User: What surface does this minibinder cover on its target, a putative lyase from Betaproteobacteria?

Target: MKSTIIRHHHTALICSDYTVSKKFYTEILGFTVLAEHYRAERLSYKLDLGIGQDYVLELFSFPNPPPRVSYPAEACGLRHIAFVVENPAAWREQLLQQNVVCEDLRVDEFTGKTFFFIRDPDDLPIEFYEV

Starting binder: NLSFFDEAADRDPAERARRNREYYREFVRNGREAEKQGRFINALIAYYTMRNYFRGLPDAEEYYREAERLIAEVERKQKDAAR

Backbone model:
């Protein structure tokens, strides 16, 4: 019998300010809190976030983590994450109403679909792409 | 006209300065709007992003220091409101 990758499970992120990043991902972006733990031995929160009940993001806090390497340095590793939304233009307007700085809406020349970027509080680029 | 991934701007000092001014203006506007509404965490989201965006960028140290001032100002407002 062979075993293969079935689907993406989750991506883990580190944040510098747990309170600010938790509000960003849950109240502004609308992710569901599936679980939340404080790990005293590491002085660290662990927050499991889902789309509905589907686990997608794991948010860690640590004391004074080093900042990520900002574009344009183009450091190797994870460059950005992307999510599907039904209507990027409408979603962008919702985020603007909550004072999130949003990149202009763009069209992917190869698919004809719309997308745009934001940044999380630690300068992680997040893409929203048309279903 | 905001674009996070603009290679031409990164290699051209004049275009980089234009992009930095546009992002500075948008971060400050959004943070100030949130402050006016008493939404201090939303203001910190804008200002933390601003600080991290300008951290270590060429010719952007003044924007970085301004973000630090704005964060400190909002944190003071939060403490005052909590009393």
């Amino acid at each position: 019998m062979k075993s293969t990758i079935i689907r993406h499970h989750h991506t883990a992120l580190i944040c510098s300010d747990y309170t600010v990043s938790k509000k960003f991902y849950t109240e502004i972006l609308g992710f569901t809190v599936l679980a939340e733990h404080y790990r005293a031995e590491r002085l660290s929160y662990k927050l499991d976030l889902g789309i509905g009940q589907d686990y997608v993001l794991e948010l860690f806090s640590f004391p004074n983590p080093p900042p990520r390497v900002s574009y344009p340095a183009e450091a190797c590793g994870l460059r950005h994450i992307a999510f599907v939304v039904e209507n990027p233009a409408a979603w962008r307007e919702q985020l603007l109403q909550q004072n999130v700085v949003c990149e202009d809406l763009r069209v992917d020349e190869f698919t004809g679909k719309t997308f745009f970027f934001i940044r999380d509080p630690d300068d992680l680029p997040i893409e929203f792409y048309e279903v | 006209n905001l674009s996070f991934f603009d290679e031409a701007a990164d290699r051209d000092p004049a275009e980089r300065a234009r992009r930095n001014r546009e992002y500075y203006r948008e971060f400050v506007r959004n943070g100030r709007e949130a402050e006016k509404q008493g939404r201090f965490i939303n203001a910190l989201i804008a200002y933390y992003t601003m600080r991290n965006y300008f951290r270590g960028l060429p010719d952007a140290e003044e924007y970085y220091r301004e973000a630090e001032r704005l964060i400190a100002e909002v944190e003071r407002k939060q403490k005052d409101a909590a009393r």

Expert: It covers a helical patch around target V20 and F24, loops bearing Y71, V101 and P121, and the nearby R79 and R119. Every structure and outcome here is computed, with no binding measured. Each round modifies the baseline, the best design so far.

User: What do Q37→T, T49→M, N52→R and Y53→E do to the binder?

Expert: Computed binding falls sharply. R52 gains a salt bridge to target D123, but positions 49 and 52 lose their hydrogen bonds to the target backbone at D120 and P121, and E53 leaves target R119.

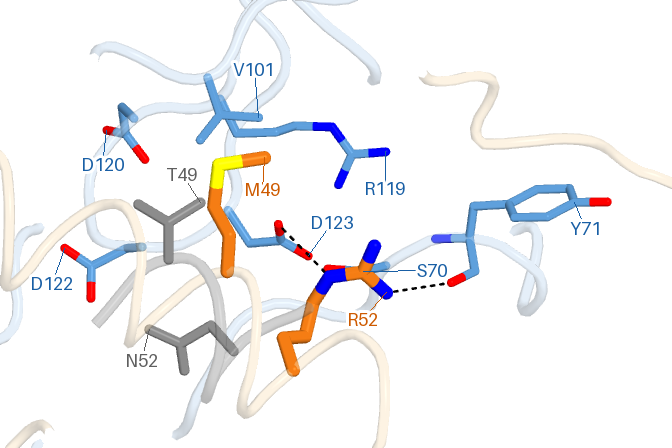
N52→R and T49→M, old side chains gray and new orange, with target Y71, R119 and D123 in blue. Throughout, dashed lines are the polar contacts of just the one model drawn; a bond that most other predictions lack is treated as absent in the text.

User: And N1→H, F5→I, I45→L and T49→W?

Expert: The modelled interface deteriorates badly. Binder F5 lies against target Y71, R79, F117 and P125, whereas the smaller isoleucine reaches only Y71. W49 keeps its hold on target R119.

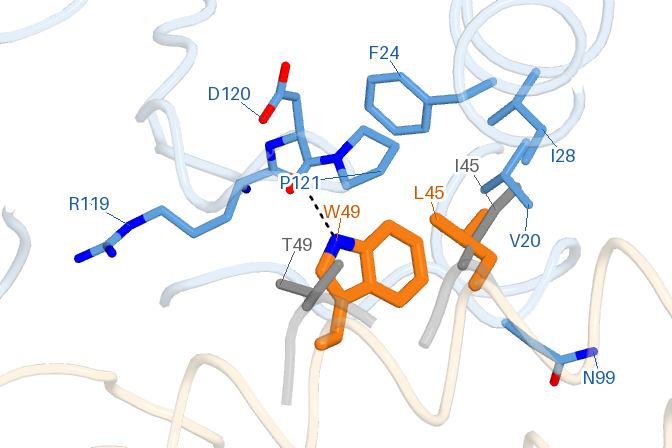
T49→W and I45→L near target V20, F24 and R119.

User: What about N1→L, L2→P, R19→Q and I41→P?

Expert: They are predicted to be neutral, so the baseline stays. L1 adds backbone hydrogen bonding with target D104, perhaps offsetting the contact with target V20 that position 41 loses.

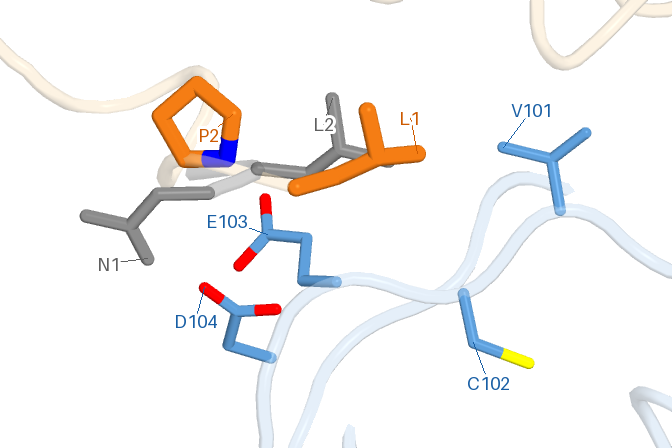
N1→L and L2→P beside target V101 through D104.

User: How do D10→G, N30→R, T49→A and N52→A fare?

Expert: Computed binding hardly moves, and none is kept. Binder positions 10, 49 and 52 shed hydrogen bonds, while the long R30 reaches the backbone of target L96, possibly compensating.

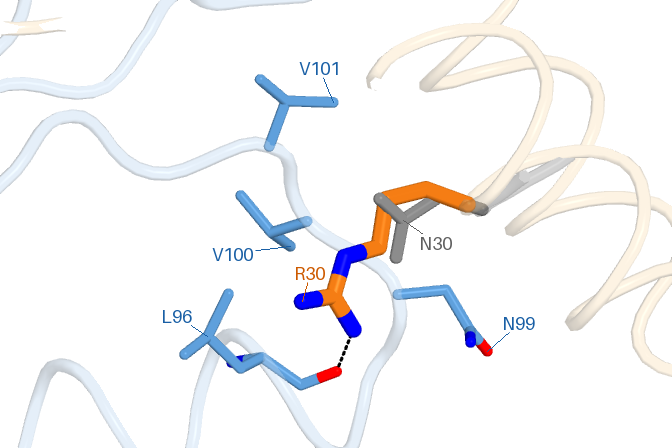
N30→R with target L96, N99 and V101.

User: What happens with S3→Y, F5→H, Y23→R and F27→Y?

Expert: The design is predicted to bind much more weakly. H5 abandons the phenylalanine's partners for target R106. R23 pairs with target E103 but also approaches target R119, which may repel it.

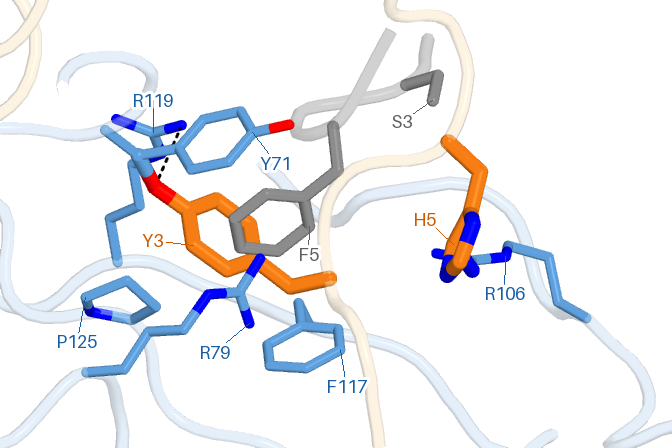
F5→H and S3→Y near target Y71, R106 and F117, with the old binder overlaid on the new pose.

User: And L2→A, F5→Y, D6→H and L44→G?

Expert: These are predicted to be strongly deleterious. Despite adding only a hydroxyl, Y5 sits against target E103, away from the site around target F117. G44 has no side chain to cover target V20.

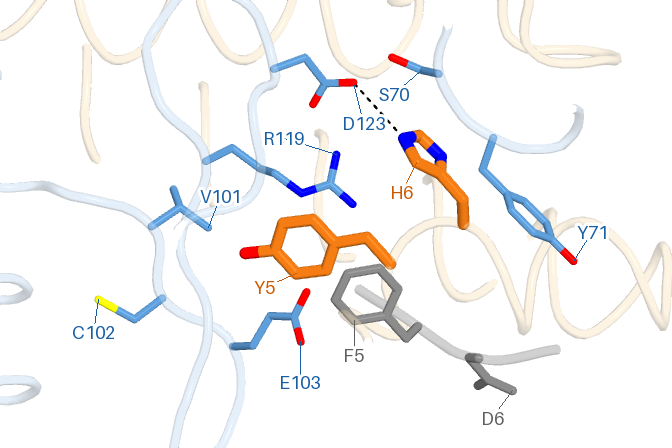
F5→Y and D6→H near target Y71 and E103, with the old binder overlaid on the new pose.

User: What of L2→A, F5→M, E26→I and Y53→F?

Expert: Computed binding goes down. M5 retains the phenylalanine's partners, though a flexible chain may fit them less well than a ring. Without its hydroxyl, position 53 slips off target R119.

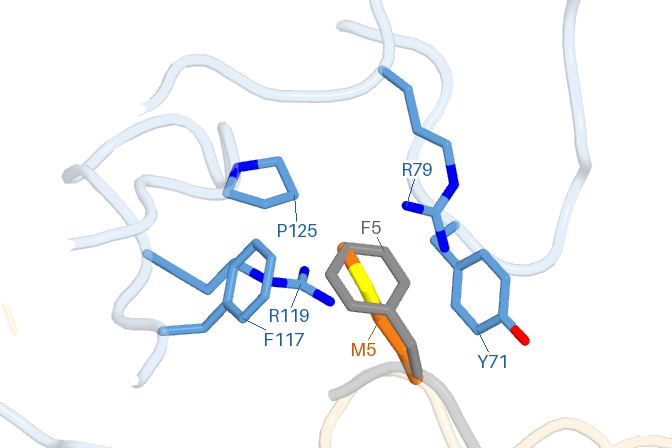
F5→M among target Y71, R79, F117 and P125.

User: Suppose the substitutions are F5→I, Q37→V, N52→R and Y53→I?

Expert: They are predicted to destabilize the complex. I5 holds only target F117, and R52 lacks the asparagine's hydrogen bond to the backbone of target P121. Either loss could contribute.

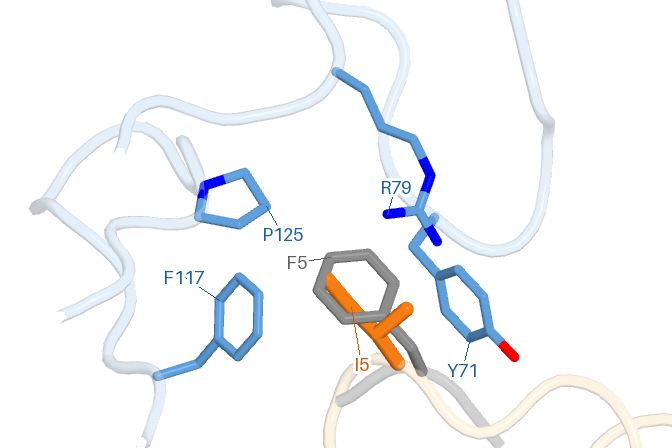
F5→I with target Y71, R79 and F117.

User: How about L2→W, R19→Y, N42→L and Y48→L?

Expert: Much weaker binding is predicted. Leucine side chains cannot hydrogen-bond, so position 42 loses its links to target K23 and Q98, and position 48 its link to target D17. A new bond from Y19 to target R119 apparently cannot compensate.

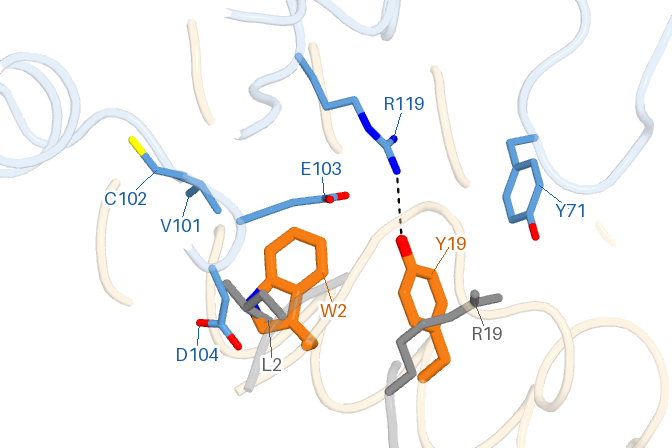
L2→W and R19→Y near target V101 and R119.

User: And N1→T, R19→W, N42→K and N52→S?

Expert: The modelled interface deteriorates severely. S52 preserves the bond to target P121, but K42 forfeits the asparagine's hydrogen bonds and puts a positive charge beside target K23, a plausible cost.

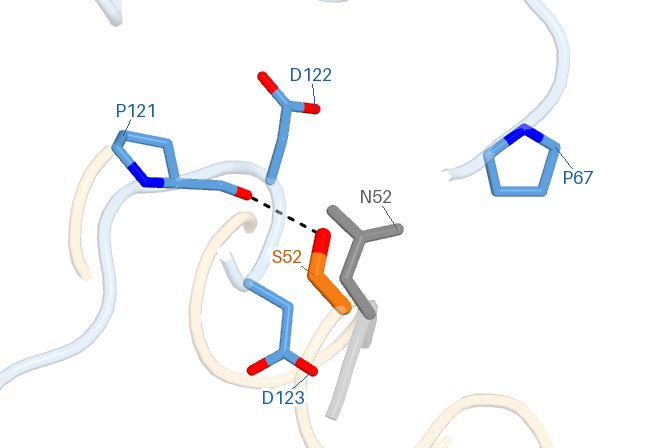
N52→S beside target P121, D122 and D123.

User: What follows from N1→V, L2→F, A34→S and R55→K?

Expert: Computed binding drops steeply. F2 loses a light touch on the target's V101 loop, and binder F5 leaves target P125, yet S34 gains a hydrogen bond to target N99. The contacts do not readily explain so large a drop.

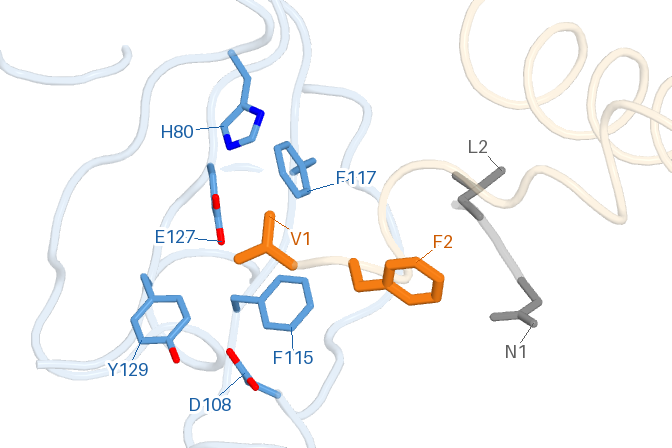
L2→F and N1→V near target F115 and F117, with the old binder overlaid on the new pose.

User: What about L2→H, E26→F, E33→S and I45→M?

Expert: This round is predicted to be highly deleterious. The shorter S33 loses the hydrogen bond to target N99, and M45 shifts from target P121 to I28. Binder F5, though unchanged, separates from target Y71, R79 and F117.

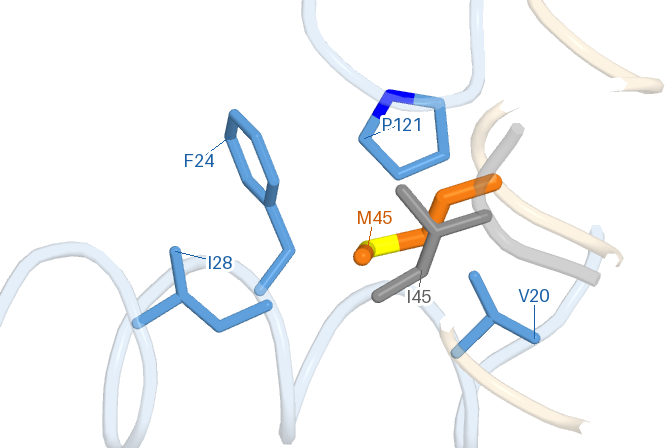
I45→M among target F24, I28 and P121.

User: And F5→E, E7→P, Y53→M and L57→R?

Expert: The modelled interface improves, making this the baseline. E5 forms a salt bridge with target R79, while binder F4 takes over the packing on target Y71, F117 and P125. R57 adds a hydrogen bond to the backbone of target Y71. The site seems to gain a complementary charge while keeping an aromatic partner, although no substitution is tested alone.

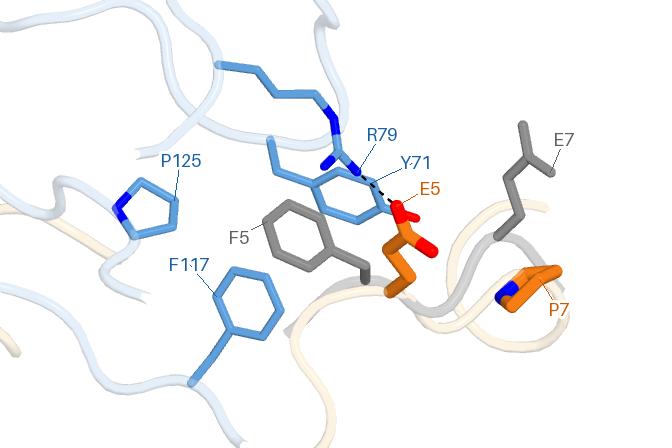
F5→E and E7→P near target Y71, R79 and F117.

User: How do L2→H, F4→D, E5→F and E33→L compare with that?

Expert: Computed binding is about level, and the baseline stands. The salt bridge to target R79 disappears, but F5 picks up much of F4's packing, suggesting that either position can supply the ring. H2 hydrogen-bonds to target D108 and E127.

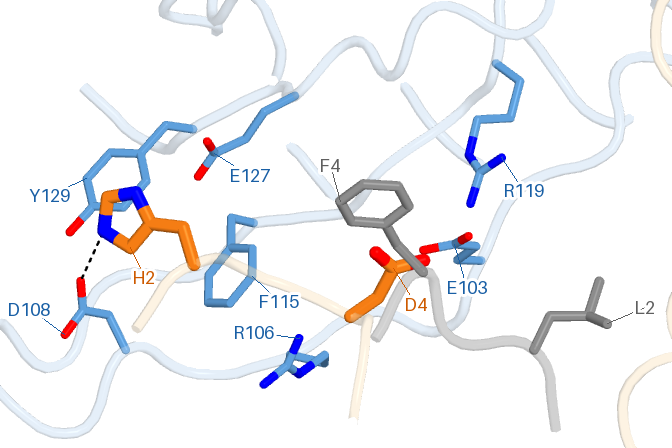
F4→D and L2→H with target D108, E127 and Y129.

User: What do E5→Q, E33→I, L44→R and M53→I do?

Expert: They are predicted to destabilize the complex greatly. Uncharged Q5 reduces the salt bridge with target R79 to a hydrogen bond, and I53 only grazes target R119. These losses may outweigh R44's new pairing with target D17.

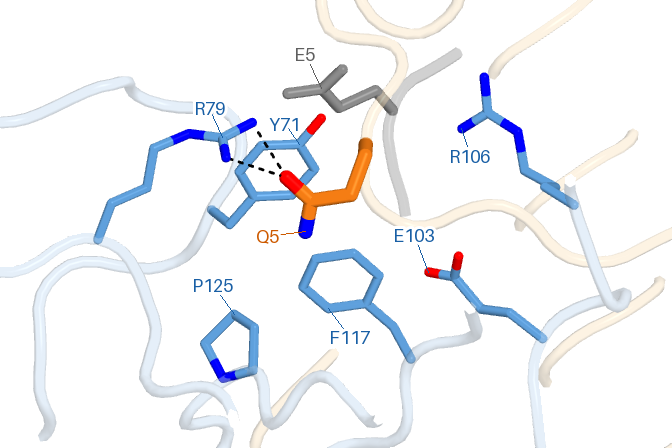
E5→Q beside target R79 and F117.

User: And N42→W, Y48→K, M53→G and R57→Y?

Expert: This variant is predicted to bind far more weakly. Bulky W42 rests on target E27 and I28, losing the backbone bond to target Q98, and G53 cannot reach target R119. K48 forms a salt bridge with target D17 but leaves target V20.

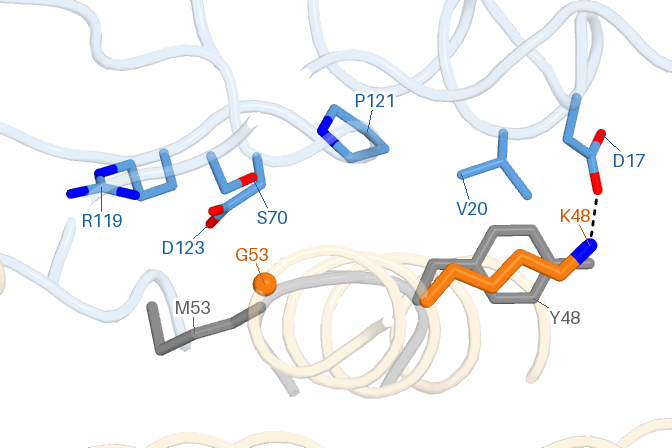
Y48→K and M53→G near target D17, V20 and R119.

User: What about S3→R, D6→N, E26→A and Y48→I?

Expert: Computed binding goes up, and all four enter the baseline. I48 keeps nonpolar contact with target V20 without the hydrogen bond to target D17, and R3 lies against target R106 despite their like charges. The gain may be indirect, since binder E5 now also pairs with target R119.

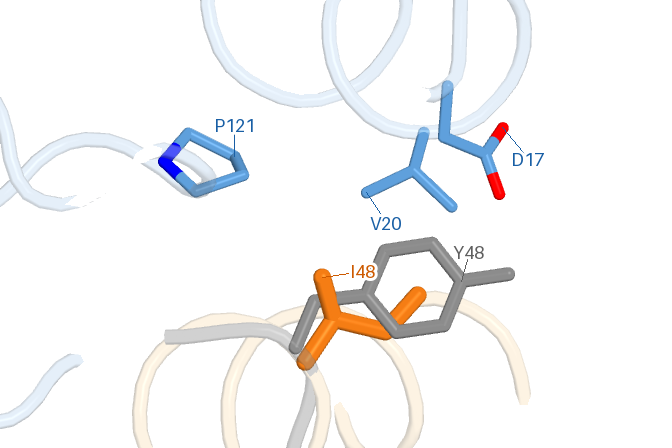
Y48→I with target D17, V20 and P121.

User: How do Y23→L, F27→Y, N30→D and N52→L fare?

Expert: The modelled interface deteriorates markedly. L23 loses the tyrosine's contacts with target V101 and E103, and L52 cannot hydrogen-bond to target P121 or D122. Leucine probably suits these acidic surroundings poorly.

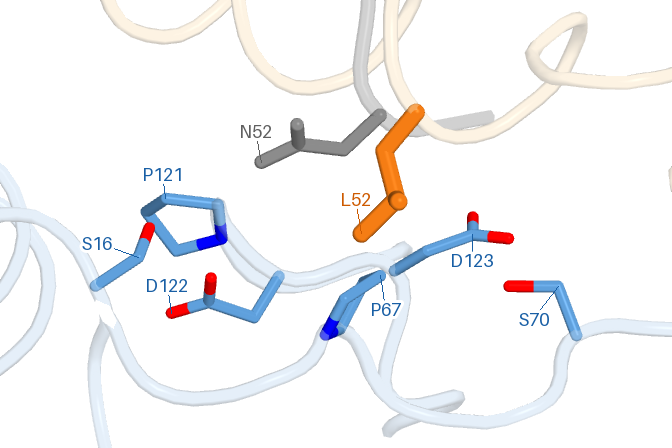
N52→L beside target P121, D122 and D123.

User: And R3→Q, P7→F, D10→Y and A26→F?

Expert: They are predicted to be deleterious. F7 and Y10 both lean on target Y71, but D10's hydrogen bond to it is gone. Binder E5 also loses its salt bridge to target R119, perhaps because the added rings displace its loop.

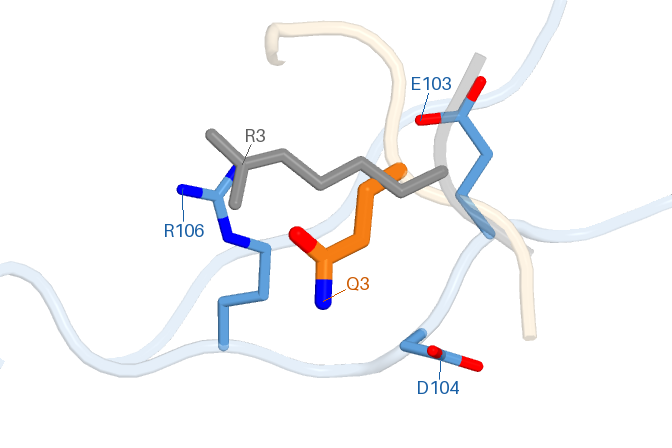
R3→Q near target E103, D104 and R106.

User: Which design comes out best, and what does this target want?

Expert: The predictions favor the design carrying S3→R, F5→E, D6→N, E7→P, E26→A, Y48→I, Y53→M and L57→R: NLRFENPAADRDPAERARRNREYYRAFVRNGREAEKQGRFINALIAYITMRNMFRGRPDAEEYYREAERLIAEVERKQKDAAR

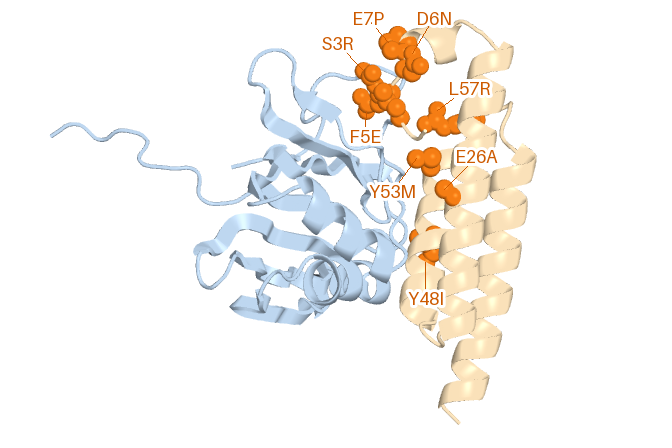
The final complex, target pale blue and binder pale orange, with side chains changed from the start as orange spheres.

In the binder's opening loop, the predictions favor an aromatic ring at position 4 against target Y71, next to an acid at 5 that pairs with target R79 and R119. Binder Y23 and F27 cover target V101, while nonpolar side chains at binder 41, 45 and 48 cover target V20. Binder N42, N52 and R57 supply polar groups that bond to the target backbone.

The predictions disfavor replacing binder N42, placing bulky residues at binder 49 or 52, and stripping binder 44 or 53 to glycine. Because the substitutions come in groups, each of these preferences remains an inference.